# Reading a nanobody interface through its side chains

One phenylalanine supplied the only aromatic ring in a site made of helices and loops rich in alanine and proline. That site belonged to our target, the activator of osmoprotectant transporter ProP, and the binder was a nanobody.

Target sequence: MKSMNTSTTTQPEAVEPATAAAAPTAAPTPRALLKQLQTQFPAFRDFLPLSIGIDKQLLAVMPELDRKTMRTALGIHTGSLRYLKVMEKAKVRHNLDGTPGAEVTDTHRAHATEVLKERYKKEAERKKAERDAKAAEEAARVRADKLNQLAAKFSRKG

Starting nanobody: EVQLVESGGGLVQPGGSLRLSCAASGFNFRGSVMSWVRQAPGKGLEWIGRIITEEYKRYNPSLESLVTISRDNSKNTLYLQMNSLRAEDTATYYCARGKLKIHSGTPYFYMDVWGQGTTVTVSS

Predicted complex (target, then binder):
């Protein structure tokens, strides 16, 4: 390990001034933002139960964030199957840096269980509908083949 | 091992431009916040700016019009473009890796790995 890179006593700390300016830039889509959050921050990377004030922590670190885009990205993340499974058994919420914060209440865990139950029910219904549609398509193709065979039999002469 | 190596410093005339590079190795560069800091002779450290992604950069307001920070994640390289250089921009320029820390609900960036620096001298 390069020791001079870890020697904080030889390098005075530089502090980001309160008046630091954000560079102008195009806002990413919510999905692009979410991928960036999952790359940059332990709480998102590891799908940790998130602090209630995670949006405030994000805005403090990235004040240029578009609030609508951020809320949509958070909704995608916290509504995901992986996150809901984590919340079902969660005990402690985590700050953006992955450190622990407030406890998760029984109400929040029960809510996650209910949302998961509804998700599984809707998924089962969709898969059944998909199977039913494929079966109907196959039946229609078989019927069309039989009609073509009958038409060919009728047209035979000789 | 974690390593940051700056290059591109040298002697430049007032009004000139210079691009500094910082080659990173030994860590997940793409997932790291990176910063530039400078120190003029006999002075304290002056924060230049930081980059989370190309969409999320912040600069020292006094330097914002003179500098641009960028990164190339495919080359694990951080850049500092400086324009319209003046004598007061003479300094040693450092790149640093930032690490987010939340203390009592308040975030700040701690620079935990520093390069050795590259010296820029702006002189006739």
């Amino acid at each position: 390990m390069k020791s001079m890179n870890t020697s904080t006593t030889t390098q005075p700390e530089a502090v980001e001034p309160a008046t630091a300016a954000a560079a102008p830039t195009a806002a990413p889509t919510p999905r692009a933002l979410l991928k960036q959050l999952q790359t940059q921050f332990p709480a998102f990377r590891d799908f940790l139960p998130l602090s209630i004030g995670i949006d405030k922590q994000l805005l403090a670190v990235m004040p240029e964030l578009d609030r609508k885009t951020m809320r949509t990205a958070l909704g995608i993340h916290t509504g995901s199957l992986r996150y809901l499974k984590v919340m079902e058994k969660a005990k402690v919420r985590h700050n953006l840096d992955g450190t622990p914060g407030a406890e998760v209440t029984d109400t929040h865990r029960a809510h996650a269980t209910e949302v998961l139950k509804e998700r599984y029910k809707k998924e089962a219904e969709r898969k059944k509908a998909e199977r039913d549609a494929k079966a109907a398509e196959e039946a229609a193709r078989v019927r069309a083949d039989k009609l073509n065979q009958l038409a060919a039999k009728f047209s035979r002469k000789g | 091992e974690v390593q940051l190596v700056e290059s591109g410093g040298g002697l430049v005339q007032p009004g000139g431009s210079l691009r500094l590079s910082c080659a990173a190795s030994g860590f997940n560069f793409r997932g790291s916040v990176m910063s530039w800091v400078r120190q003029a002779p006999g002075k304290g450290l002056e924060w230049i700016g930081r980059i989370i992604t190309e969409e999320y950069k912040r600069y020292n307001p006094s330097l914002e019009s003179l500098v641009t920070i960028s990164r190339d994640n495919s080359k694990n390289t951080l850049y500092l473009q400086m324009n319209s250089l003046r004598a007061e921009d003479t300094a040693t320029y450092y790149c640093a890796r930032g690490k987010l820390k939340i203390h009592s609900g308040t975030p700040y960036f701690y620079m935990d790995v520093w390069g050795q620096g590259t010296t820029v001298t702006v002189s006739s």

Every interface here was a computed model, and every effect on binding was predicted from such models rather than measured. Residues are numbered sequentially along each chain, without an antibody scheme.

At the start, the nanobody's CDR3 loop covered that phenylalanine, target F41, along with V61 and the loop around D97. CDR2 reached from target E16 to L65, CDR1 met T39 and Q40, and the framework lay against the stretch from E13 to A20. Each variant was made from the best design so far and compared with it.

## 1. I102W

We began in CDR3, where I102 rested against target Q57, N95 and D97 and made a backbone hydrogen bond to D97. With tryptophan there, predicted binding was much weaker. No reliable pose emerged, so we could only infer that the large ring fitted poorly. Isoleucine stayed.

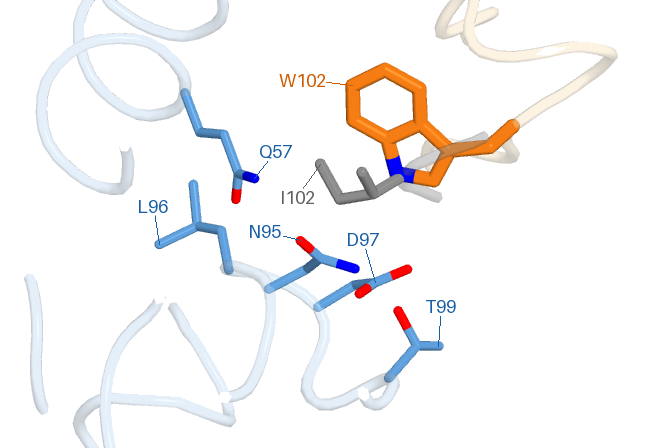
I102W near target Q57, N95 and D97, with the old side chain gray, the new one orange and target residues blue. Here and below, any dashes link polar atoms that lie close in one sampled model; some don't hold up in repeat predictions, and the text doesn't count them.

## 2. F109T

Threonine replaced CDR3's F109, whose ring lay against target V61. Predicted binding was essentially unchanged. T109 only grazed target A14 through E16 and V61, while binder R50 gained a salt bridge to target E64 and binder R58 packed against it. Those gains may have offset the lost ring. The replacement was not kept.

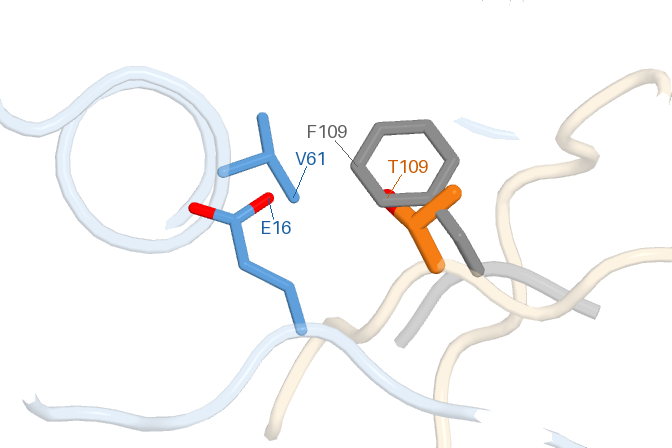
F109T beside target E16 and V61.

## 3. K57E

This replacement reversed the charge of K57 in CDR2, which shared a backbone hydrogen bond with target A23. The predicted effect was negative, and the pose was uncertain. Glutamate has the same backbone, so that contact did not explain the result. Lysine remained.

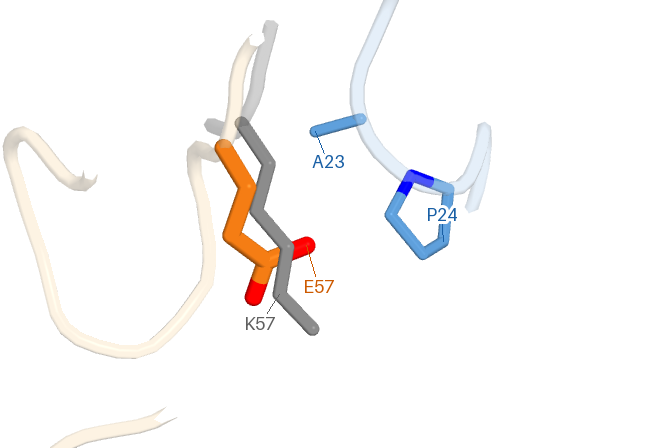
K57E with target A23 and P24.

## 4. L100I

In CDR3, L100 touched target F41, V61, L96 and D97. Exchanging it for its isomer left predicted binding about the same. I100 kept only the V61 contact, and binder Y59 stopped packing against target A23. Apparently some of leucine's contacts were dispensable, although the best design so far retained it.

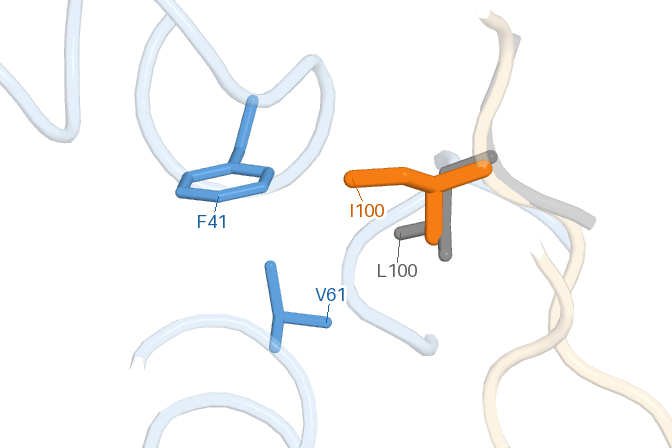
L100I next to target F41 and V61.

## 5. L100K and Y110L

Two CDR3 replacements came together: lysine for L100, on its largely hydrophobic patch, and leucine for Y110, which only brushed target E13. Predicted binding was far weaker, with no trustworthy pose. Burying a charge near target F41 and L96 was a plausible cause, but neither replacement was tested alone. Both were dropped.

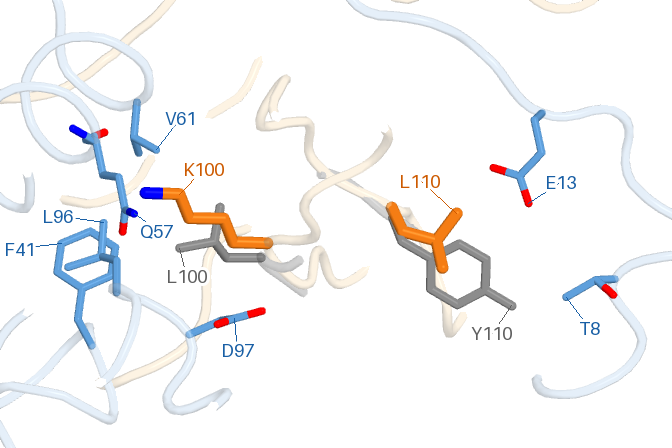
L100K and Y110L with target E13, F41, V61 and L96.

## 6. R58W

R58 in CDR2 formed a salt bridge with target E16, hydrogen-bonded to the backbone of A20, and packed against A20 and P63. Tryptophan had a negative predicted effect. The complex could not be placed reliably, but a neutral ring presumably could not reproduce arginine's polar contacts. R58 stayed.

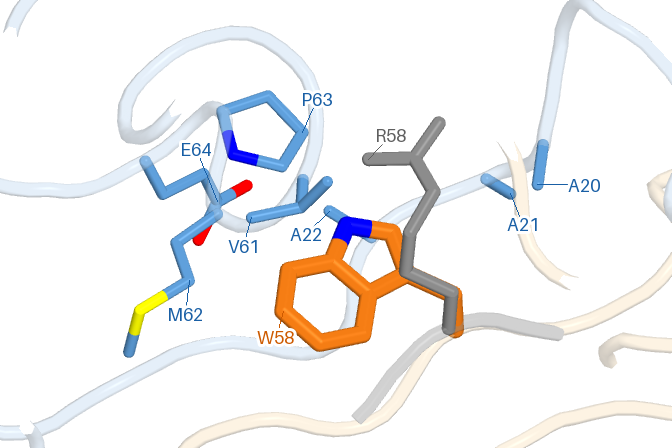
R58W among target A20, A21, P63 and E64.

## 7. R50I

Another CDR2 arginine, R50, also paired with target E16, and it hydrogen-bonded to the backbone of V61. Isoleucine made predicted binding much weaker and was rejected. There was no dependable pose to inspect, but a short nonpolar side chain can make neither interaction, which likely accounted for the loss.

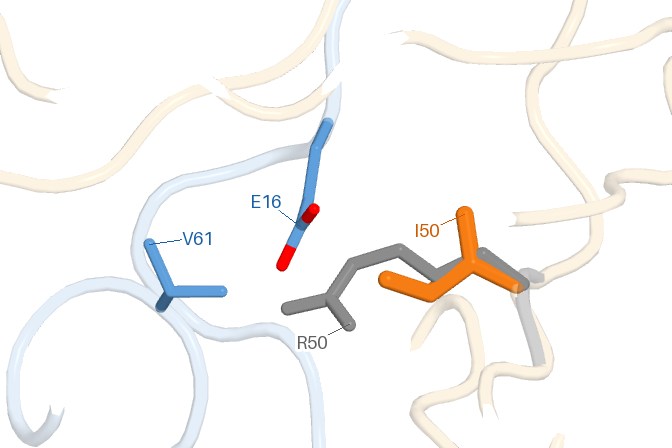
R50I with target E16 and V61.

## 8. R50Q and Y56R

Here R50 became glutamine, while arginine replaced Y56, a CDR2 ring nestled among target P28, L33, M62, E64 and L65. The predicted effect was strongly negative, and the pose was unresolved. Losing the salt bridge, putting charge into a mostly hydrophobic cluster, or both could have been responsible. Neither replacement went forward.

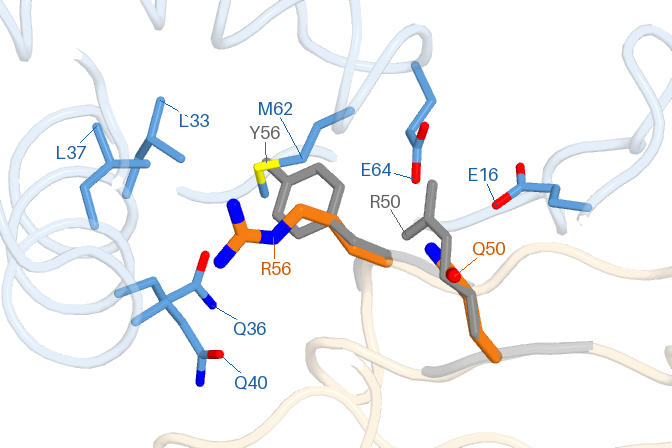
R50Q and Y56R with target E16, L33, M62 and E64.

## 9. V33Y and R50T

Threonine took the place of the salt-bridging R50, and tyrosine replaced CDR1's V33, which scarcely reached target Q40. Predicted binding was weaker, and the pair was set aside. No convincing pose emerged. The missing arginine was again a likely factor, while tyrosine's share could not be separated.

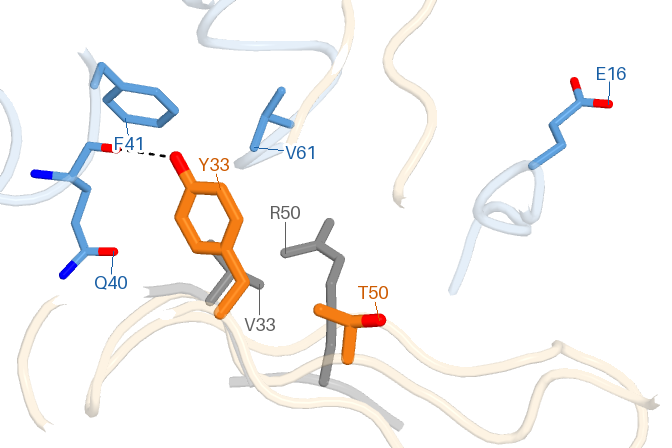
V33Y and R50T near target E16, Q40, F41 and V61.

## 10. P107A

Back in CDR3, alanine replaced P107, which sat against target A60 and V61. Predicted binding was stronger, and this became the best design so far. The pose shifted, bringing A107 against target Q57. Binder R50 gained a salt bridge to target E64, binder R58 packed against that glutamate, and binder I102 lost its backbone hydrogen bond to target D97. Removing proline's constraint may have let the loop settle more favorably.

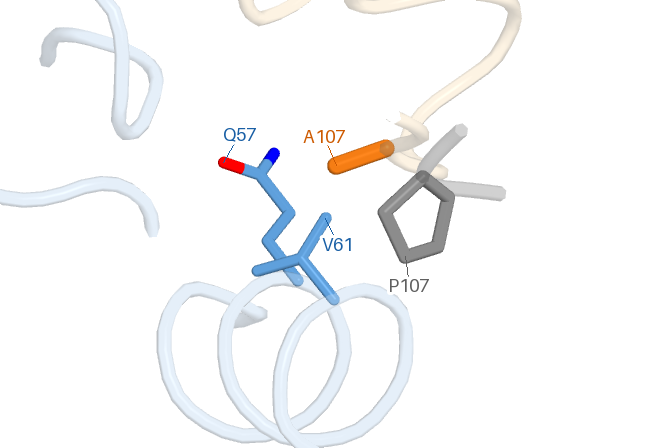
P107A beside target Q57 and V61.

## 11. S32D and Y59D

Aspartates replaced CDR1's S32, which skimmed target Q40, and CDR2's Y59, which now had no consistent target contact. The predicted effect was negative, so neither was kept. Contacts at both positions stayed much the same. The backbone hydrogen bond to target Q40 passed from binder R30 to G31, and binder Y56 gained packing against target Q36. These small changes offered no clear explanation.

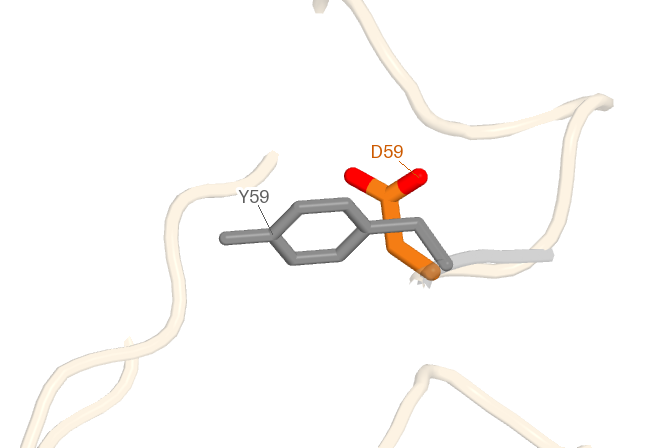
Y59D, with no target residue near enough to be drawn.

## 12. L100V and G105D

Valine shortened L100, now against target F41, L96 and D97, and aspartate replaced CDR3's G105, which lightly touched target Q57. Predicted binding was much weaker. In a shifted pose, V100 met target Q57 and A60, and D105 made a backbone hydrogen bond to target K56. Binder I102 gained target Q57, while binder R30 lost its bond to target Q40. Either replacement might have displaced the loop, and both were discarded.

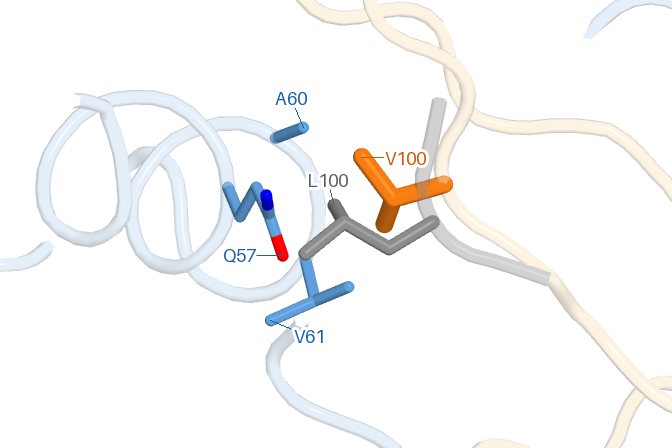
L100V with target Q57, A60 and V61.

## 13. G31T and I52F

G31 in CDR1 grazed target T39 and Q40, and I52 in CDR2 packed against Q40 and M62. Enlarging both gave weaker predicted binding. Yet T31 now also brushed target R45, F52 added target F41, and binder Y56 added target Q36. The extra contact may have come with crowding, though the cause was unclear. The pair was not retained.

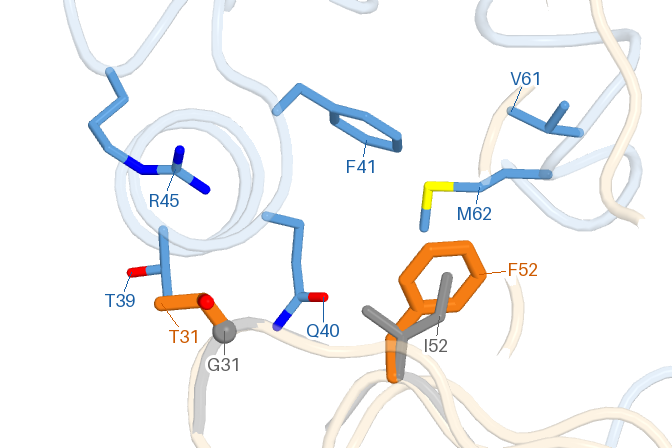
G31T and I52F among target T39, Q40, F41, R45 and M62.

## 14. R50G and T53S

By now R50 bridged to target E64 while still bonding to the V61 backbone. It became glycine, and CDR2's T53, against target Q36, became serine. The predicted effect was large and negative, with no reliable pose. Losing arginine fitted the earlier results at position 50, although serine may have contributed. Both were left behind.

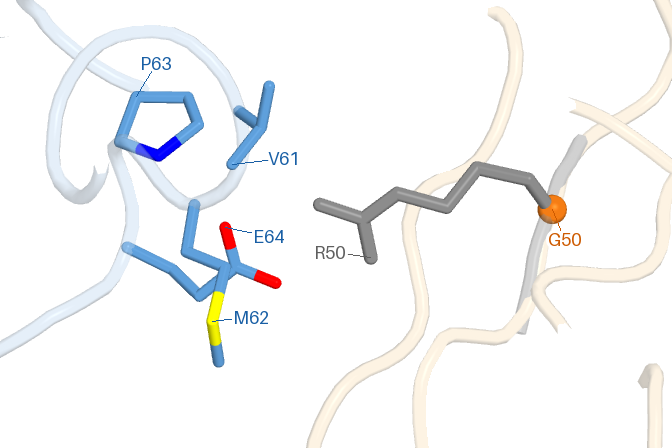
R50G near target V61, M62, P63 and E64.

## 15. G31A and V33Q

Both replacements fell in CDR1, where G31 only skirted target T39 and Q40, and V33 hardly met Q40. Together they had a positive predicted effect and were carried forward. Q33 hydrogen-bonded to target Q40, while A31 lightly touched T39, Q40 and R45. Pairing two glutamine amides was an appealing explanation, but alanine could also have steadied the loop.

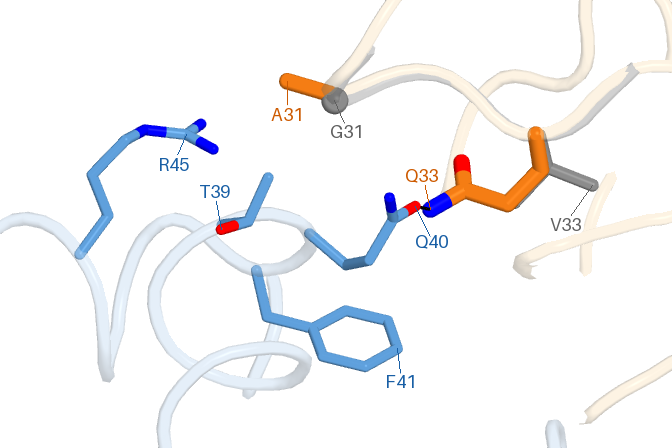
G31A and V33Q with target T39, Q40 and R45.

## 16. Y59V and L100Y

Valine replaced Y59, still without a steady partner, and tyrosine replaced L100 against target F41, L96 and D97. Predicted binding came out weaker. V59 made a backbone hydrogen bond with target A21, Y100 touched F41, V61 and D97, and binder R58 gained packing against target E16. The ring may have suited the patch less well, but the contacts did not settle it. Neither replacement stayed.

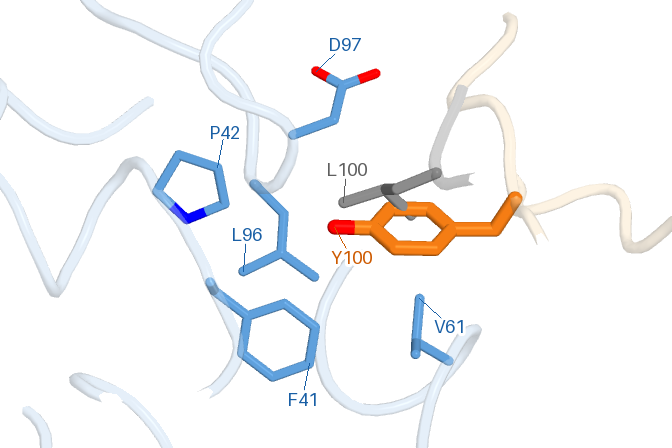
L100Y among target F41, V61, L96 and D97.

## 17. I52E and T106V

Glutamate replaced I52, against target Q40 and M62, and valine replaced CDR3's T106, which just reached target A60. The predicted effect was strongly negative, and the pair was dropped. With no dependable pose, the cost of burying a carboxylate beside methionine remained a likely but unisolated cause.

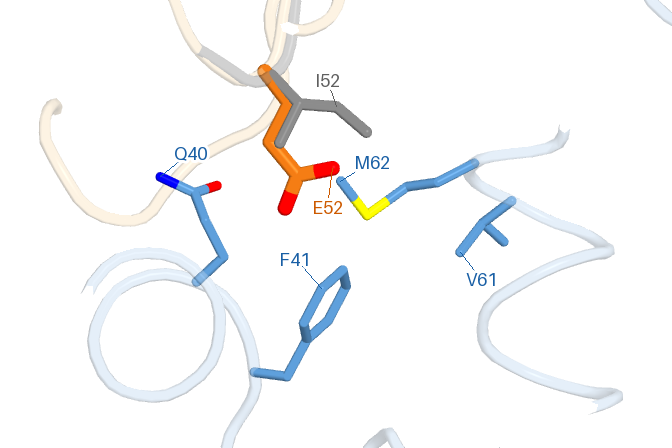
I52E near target Q40, F41, V61 and M62.

## 18. Y110G and M111Y

Neither Y110 nor M111 in CDR3 held a steady target contact at this stage. With glycine and tyrosine in their places, predicted binding was stronger, and both were kept. Y111 packed against target A14 and hydrogen-bonded to its backbone. Elsewhere, binder T53 gained a hydrogen bond to target Q36, binder R58 packed against target E16, and the backbone of binder G105 bonded to target Q57. Tyrosine may have added an anchor and glycine the freedom to position it, but their effects were not separated.

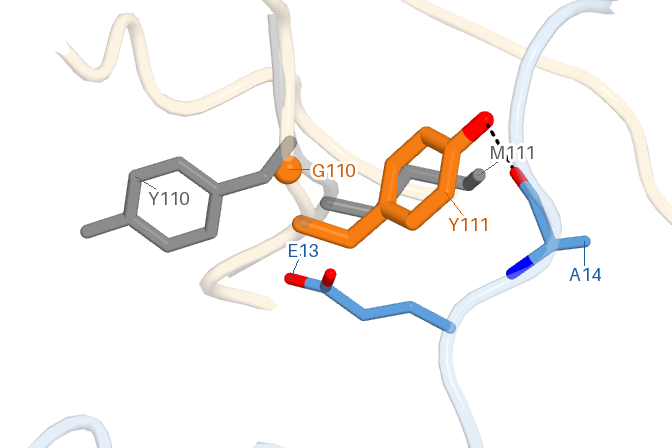
Y110G and M111Y beside target E13 and A14.

## What this target wanted from a binder

The best design overall came from variant 18 and carried G31A, V33Q, P107A, Y110G and M111Y. Its predicted binding was far stronger than the start's, and its interface was modelled with confidence.

Final nanobody: EVQLVESGGGLVQPGGSLRLSCAASGFNFRASQMSWVRQAPGKGLEWIGRIITEEYKRYNPSLESLVTISRDNSKNTLYLQMNSLRAEDTATYYCARGKLKIHSGTAYFGYDVWGQGTTVTVSS

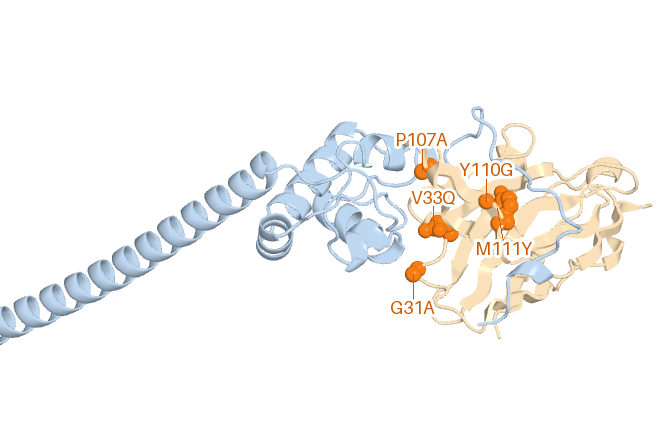
The final complex, with the target pale blue, the binder pale orange and side chains that differ from the start as orange spheres.

The predictions favored arginines at binder positions 50 and 58, facing target E16 and E64 and bonding to nearby backbone. Around them, they favored keeping aliphatic I52 and aromatic Y56 against target M62, although those positions were changed only in paired replacements. Framework V37, L45, W47 and P61 lined the target's A14 to A20 stretch but were never varied.

In CDR3, the predictions favored leucine or isoleucine at 100, isoleucine over tryptophan at 102, and alanine over proline at 107, while 109 tolerated losing its ring. Two gains came as pairs: G110 with Y111 near target A14, and a small A31 with a polar Q33 near target T39 and Q40, though Q33's hydrogen bond was not among the final contacts.

The changes to avoid, on these predictions, were removing either arginine, reversing the charge at 57 and putting a bulky ring at 102. Paired replacements also cautioned against charges or aromatic rings at 52 and 100, even where a ring reached more of the target.